Our starting design is a nanobody that sits against its target mainly through CDR2 and CDR3, with a small contribution from CDR1. The target is a nuclear transport factor 2 family protein from Roseobacteraceae. Every structure and outcome here is a computed prediction, with no affinity measurement behind it.

Target sequence: MTATLKDVIAEKSRQFEADFAAGDVAALVEGYYTADPVVIGQGIGTFTGPDGASAYFLGAVQDMKTAQLSTTSVQHEGSSAIETGRVVLTPRAGGAGDIHLAYVVVWQNGEDGWKVHMDYFMPAAA

Starting nanobody: QVQLQESGGGLVQAGGSLRLSCAASGNLSDFLTAGWYRQAPGKEREFVAGIGWFEYTKYADSVKGRFTISRDNAKNTVYLQMNSLKPEDTAVYYCAVGRKPWLSTSGNLDYWGQGTQVTVSS

Computed backbone of the complex, before any changes:
Amino acid sequence: MTATLKDVIAEKSRQFEADFAAGDVAALVEGYYTADPVVIGQGIGTFTGPDGASAYFLGAVQDMKTAQLSTTSVQHEGSSAIETGRVVLTPRAGGAGDIHLAYVVVWQNGEDGWKVHMDYFMPAAA
Amino acid sequence: QVQLQESGGGLVQAGGSLRLSCAASGNLSDFLTAGWYRQAPGKEREFVAGIGWFEYTKYADSVKGRFTISRDNAKNTVYLQMNSLKPEDTAVYYCAVGRKPWLSTSGNLDYWGQGTQVTVSS
């Protein structure tokens, strides 16, 4: 049975969520991102390469308990694709409630399969 | 660059309340994180409360349920509401802010205030 790109993205998102909840930043970054990613947070900064991505997520997994990803759309173009979606972050400490973000990511299909090369995320309404 | 000035400290009876303010000389909205730390005589400086981007909060176990951190970017001020104060809360309280997104990131609090004394009597 041939998996669709949407199925591959869903599997990768579930793995990202599991790695995030486990606090396994090395697995998260290696499994989800290409070898030279660019991660951009609106109003936060730009994190380049696996070290940059790891620096961002090391703090995230210590402050946030879970991340839940939801795909809105996927536009496939050859060995690339653009996904839009949402993420909900649940803080470990109570108080302000969940954090809602939107994202636009560029997937690339290389020797190691589909992985995210560019990741732009921004605040979103709940 | 930013300068931080704490105010609102003083002497209070056990069980009382105080509200600390931390006025920033720059644009507080440029900072993603803010926190309060304290140092009692003979002890190391310890984390009290922090507020991150999107206003998620984190508290030391010893103050959880009694203290509340907040920030008001329009007034360039970070607050610490301290209720049900105990003699063990006696310390110099410091405000700090940082540009990194997470409270737990090493080195994320870049700018510190001068401190304000809080003394809680029995």

Numbering runs sequentially along each chain rather than following an antibody scheme. The binder's Leu32, Trp53 and Phe54 cover a hydrophobic patch that includes the target's strand residues Ile44, Ile99 and Leu101. Next door, the binder's Trp102 lies along a target helix, where Asp63 takes hydrogen bonds from the binder's Tyr56, Leu103 and Ser104. Both chains have a Tyr56, so keep the two apart. We compare each variant with the best design so far, which we call the reference.

We begin with tryptophan 53 to phenylalanine in CDR2 and serine 104 to glycine in CDR3, and the variant scores above the start. Trp53 touches the target's Ile44, Leu101 and Phe121, while the smaller ring settles against Gly43 and Ile44. Gly104 gives up serine's contact with the target's Gln62 and one hydrogen bond to Asp63, but keeps the backbone bond. This comparison alone cannot divide the credit. Both mutations enter the reference.

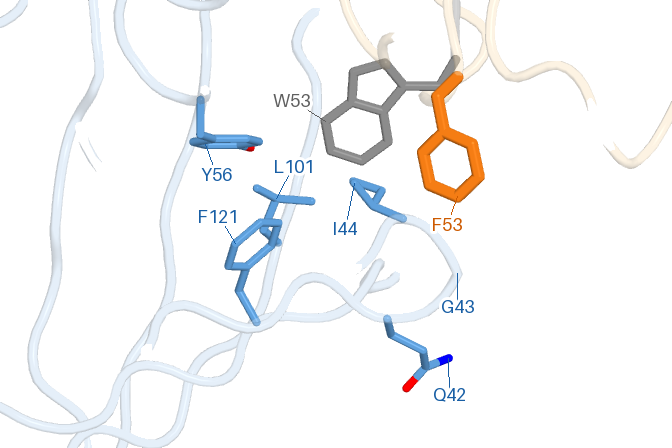
Tryptophan 53 to phenylalanine, with the old side chain in gray, the new one in orange, and target residues including Ile44, Leu101 and Phe121 in blue. These views use one predicted model apiece and draw its polar contacts as dashes; the text goes by what most predictions agree on, which may be fewer bonds.

Leucine 103 to isoleucine scores level with the reference. Either CDR3 residue bonds to the target's Asp63 through its backbone, which may be why rearranging the side chain matters so little. We keep leucine.

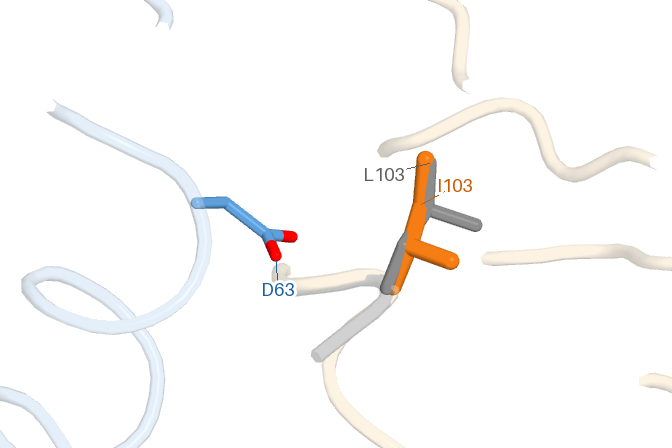
Leucine 103 to isoleucine beside the target's Asp63.

Taking glycine 104 back to serine leaves predicted binding about the same. Serine recovers its contact with the target's Gln62 and its second bond to Asp63, to no evident benefit. That points to Phe53 as the source of the earlier gain. Glycine stays.

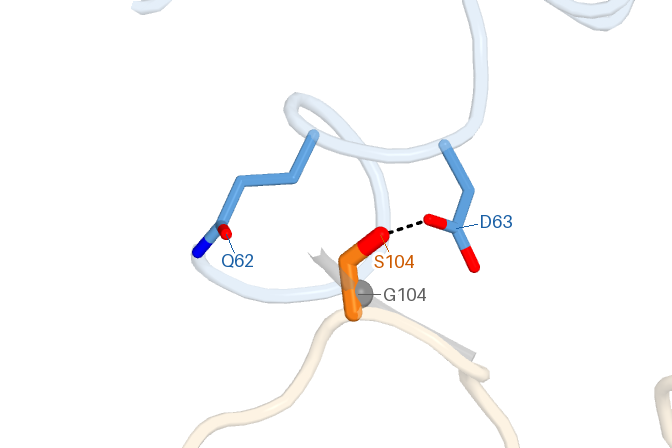
Glycine 104 to serine near the target's Gln62 and Asp63.

Phenylalanine 53 to leucine with tryptophan 102 to phenylalanine scores far below the reference. Leu53 holds the target's Ile44 but leaves Gly43. Phe102 covers the same helical surface as tryptophan, yet has no indole NH to bond to the backbone of the target's Tyr56. The target's Asp63 also loses its hydrogen bond with the binder's Tyr56 and a salt bridge with the binder's Lys58. Either mutation could be responsible, and we keep neither.

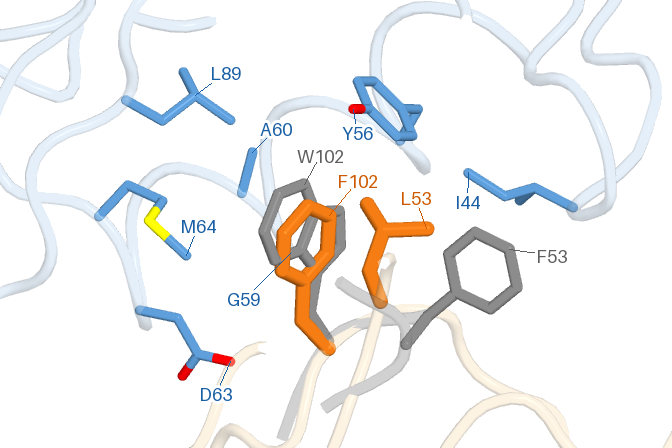
Tryptophan 102 to phenylalanine and phenylalanine 53 to leucine, with the target's Ile44, Tyr56, Asp63 and Met64.

Two CDR2 mutations, phenylalanine 54 to glycine and tyrosine 59 to serine, are together predicted to boost binding. Glycine abandons the ring's contacts with the target's Ile44, Ile99 and Leu101. But Ser59, where tyrosine made no lasting contact, now pairs backbone to backbone with the target's Gly94, and the binder's Thr57 does likewise with Ala96. The binder's Phe53 and Trp102 both reach Ile99. Perhaps shedding bulk lets CDR2 settle against this target loop, though we cannot say which mutation does it. The pair is carried forward.

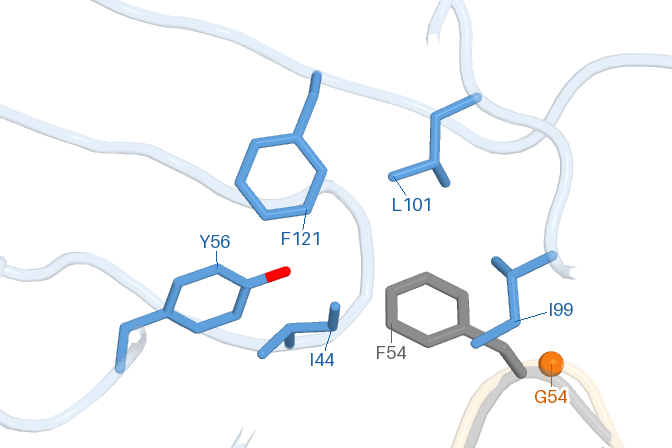
Phenylalanine 54 to glycine beside the target's Ile44, Ile99 and Leu101.

With leucine 103 to glycine and glycine 104 to threonine, the variant scores far below the reference and has no reliable placement on the target. Both original residues bond to the target's Asp63 through their backbones. Adding flexibility at one and a branched side chain at the other may upset that geometry. The reference stands.

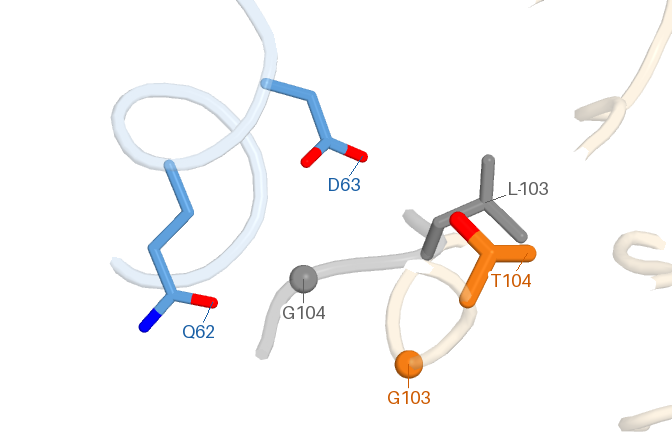
Glycine 104 to threonine and leucine 103 to glycine, laid onto the earlier design's pose near the target's Gln62 and Asp63.

Tyrosine 56 to threonine plus lysine 58 to asparagine is predicted to diminish binding sharply, leaving the docking uncertain. In the reference, the binder's Tyr56 bonds to the target's Asp63 and rests against Met64 and Ile99, while Lys58 supplies the salt bridge. Threonine is much shorter and asparagine is uncharged, so the aspartate plausibly loses two partners at once. Both mutations are dropped.

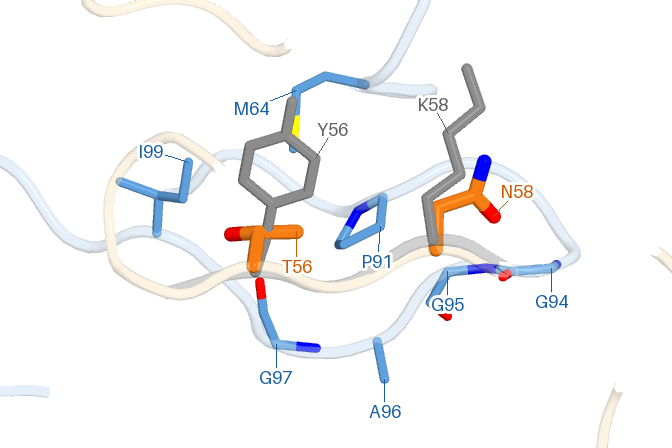
Tyrosine 56 to threonine and lysine 58 to asparagine, laid onto the earlier design's pose near the target's Met64, Pro91 and Ile99.

On its own, tryptophan 102 to tyrosine scores far below the reference, again without a trustworthy pose. The indole bonds to the backbone of the target's Tyr56 and spans Gly59, Ala60, Met64 and Ile99. Small helix residues leave a surface well suited to a broad, flat ring. Tyrosine can also donate a hydrogen bond, but presumably has the wrong shape to do both jobs here. Tryptophan stays.

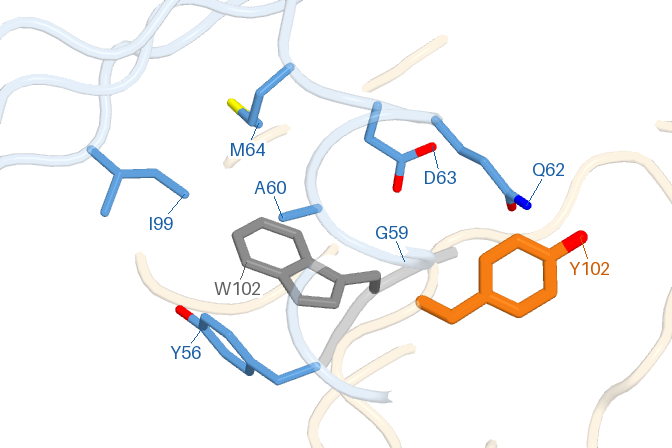
Tryptophan 102 to tyrosine, laid onto the earlier design's pose by the target's Tyr56, Gly59, Ala60 and Met64.

Proline 101 to glutamine is predicted to diminish binding greatly. Glutamine still touches the target's Ile44 and Tyr56, as proline does. The losses lie elsewhere: both CDR2 backbone bonds to the target loop disappear, as does the contact between the binder's Trp102 and the target's Ile99. Proline's rigidity may therefore help position the wider interface, and we retain it.

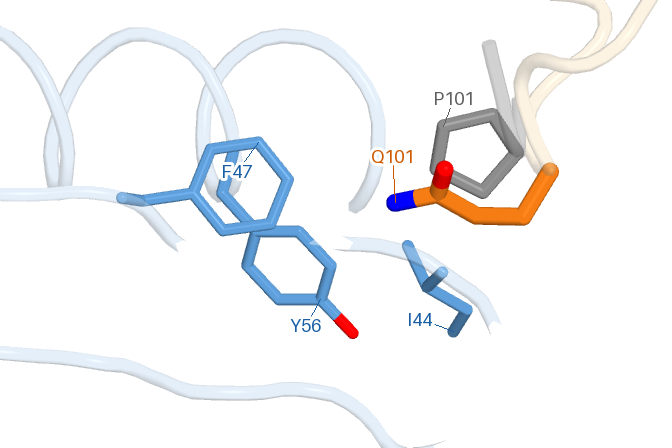
Proline 101 to glutamine beside the target's Ile44, Phe47 and Tyr56.

In CDR1, alanine 34 to valine scores above the reference. Neither residue makes a persistent contact with the target, so the contacts do not explain this. Better packing within the nanobody is one possibility. Val34 joins the reference.

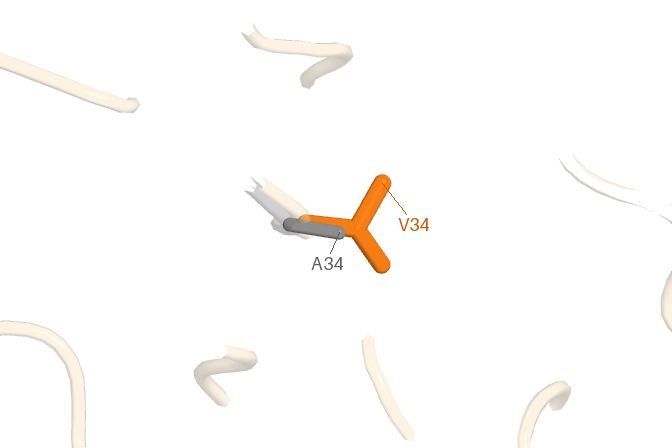
Alanine 34 to valine, with no target residue close enough to be drawn.

Restoring two starting residues, phenylalanine 53 to tryptophan and glycine 104 to serine, is predicted to diminish binding. Tryptophan trades the target's Ile99 for Phe121. Serine regains its extra contacts with Gln62 and Asp63, while the binder's Thr105 loses a backbone bond to Gln62. Since serine alone was neutral in an earlier background, tryptophan is the likelier cause. We keep neither.

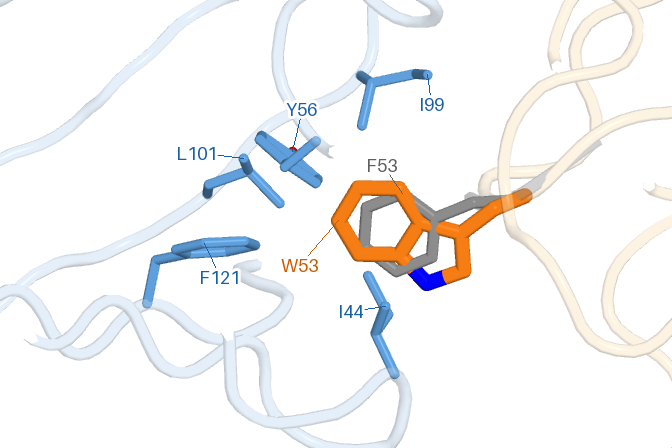
Phenylalanine 53 to tryptophan among the target's Ile44, Ile99, Leu101 and Phe121.

Lysine 58 to threonine, combined with tryptophan 102 to isoleucine, scores far below the reference and yields no dependable pose. Threonine cannot form the salt bridge with the target's Asp63, and isoleucine has neither the flat face nor the NH that tryptophan offers the helix. Either loss might suffice, and the variant is set aside.

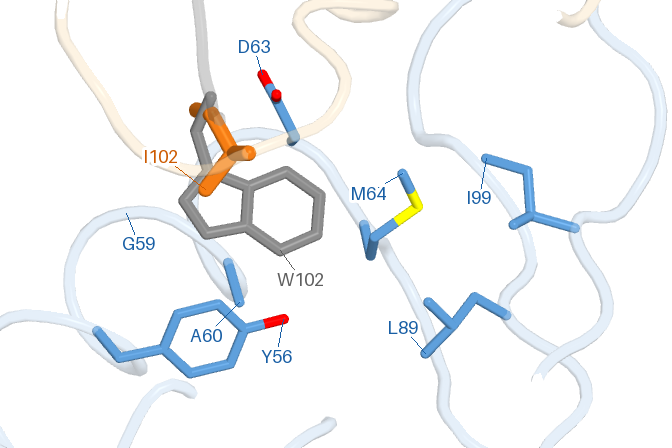
Tryptophan 102 to isoleucine near the target's Tyr56, Gly59, Ala60 and Met64.

Threonine 57 to tryptophan scores below the reference. The large ring leans on the target's Gly95 and Ala96, but threonine's backbone bond to Ala96 is gone. This small-residue loop seems to reward close backbone pairing more than added bulk, so threonine remains.

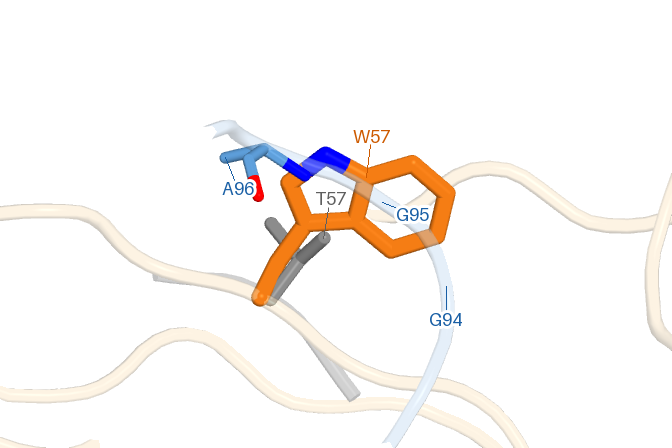
Threonine 57 to tryptophan against the target's Gly94, Gly95 and Ala96.

For phenylalanine 53 to leucine with lysine 58 to methionine, predicted binding is greatly diminished and the placement is unresolved. Leucine replaces a ring that bridges the target's Ile44, Ile99 and Leu101. Methionine has roughly lysine's length but no charge to offer Asp63. We cannot separate the two effects, and neither mutation is adopted.

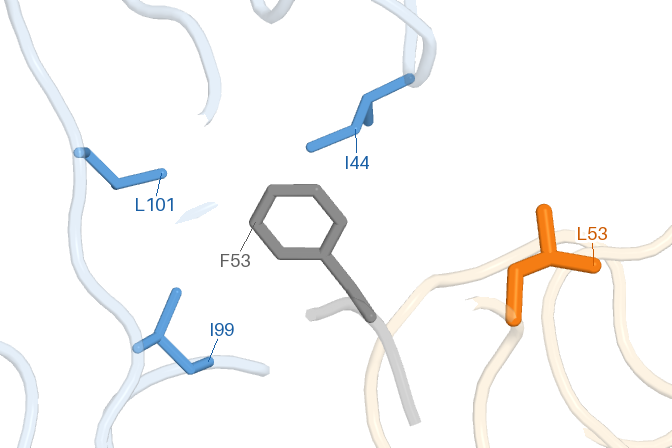
Phenylalanine 53 to leucine, laid onto the earlier design's pose by the target's Ile44, Ile99 and Leu101.

Tyrosine 56 to phenylalanine with threonine 57 to serine scores below the reference. Phe56 keeps the packing against the target's Asp63, Met64 and Ile99, and Ser57 keeps the backbone bond to Ala96. The hydroxyl's bond to Asp63 is lost, which is a plausible cause, although threonine's missing methyl could also matter. The reference is unchanged.

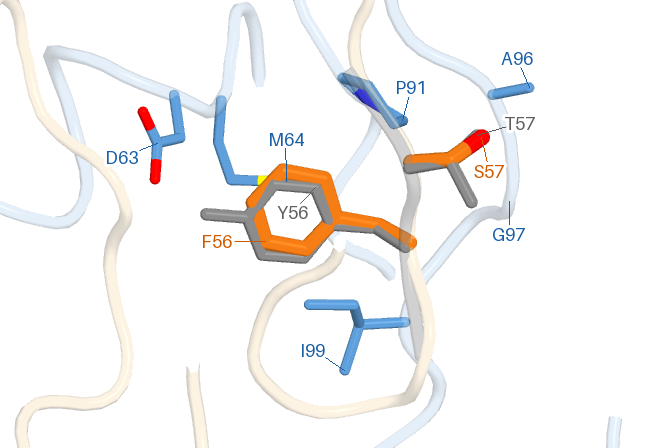
Tyrosine 56 to phenylalanine and threonine 57 to serine, with the target's Asp63, Met64, Ala96 and Ile99.

The best design overall therefore carries Val34, Phe53, Gly54, Ser59 and Gly104. It scores far above the start, and its interface is predicted with confidence.

Final nanobody: QVQLQESGGGLVQAGGSLRLSCAASGNLSDFLTVGWYRQAPGKEREFVAGIGFGEYTKSADSVKGRFTISRDNAKNTVYLQMNSLKPEDTAVYYCAVGRKPWLGTSGNLDYWGQGTQVTVSS

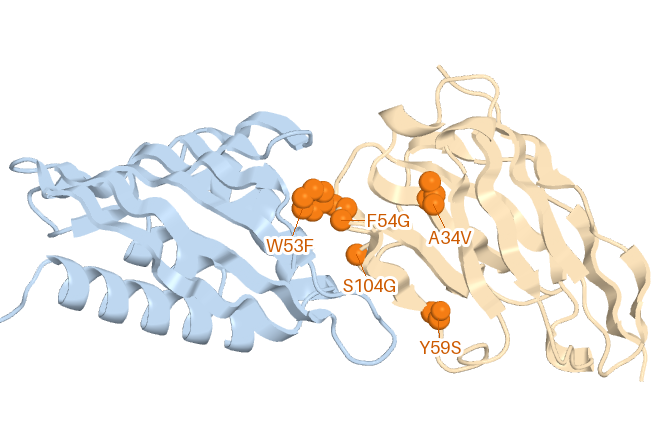
The final complex, with the target in pale blue, the binder in pale orange, and side chains that differ from the start as orange spheres.

So what does this target want? Along its helix, the predictions favor tryptophan at binder position 102, with a rigid proline at 101. Around its Asp63, they favor a hydroxyl-bearing ring at binder position 56, a positive charge at 58, and backbone bonds from 103 and 104, where leucine or isoleucine and glycine or serine, respectively, are tolerated. The case for Tyr56 and Lys58 rests on paired mutations.

Over the target's hydrophobic strands, the predictions favor phenylalanine at binder position 53. They also favor the small pair Gly54 and Ser59, with the backbones of 57 and 59 meeting the target's loop, and valine at 34, away from the interface. They argue against replacing the binder's Trp102 or Pro101, putting a bulky residue at 57, or stripping the target's Asp63 of its polar partners.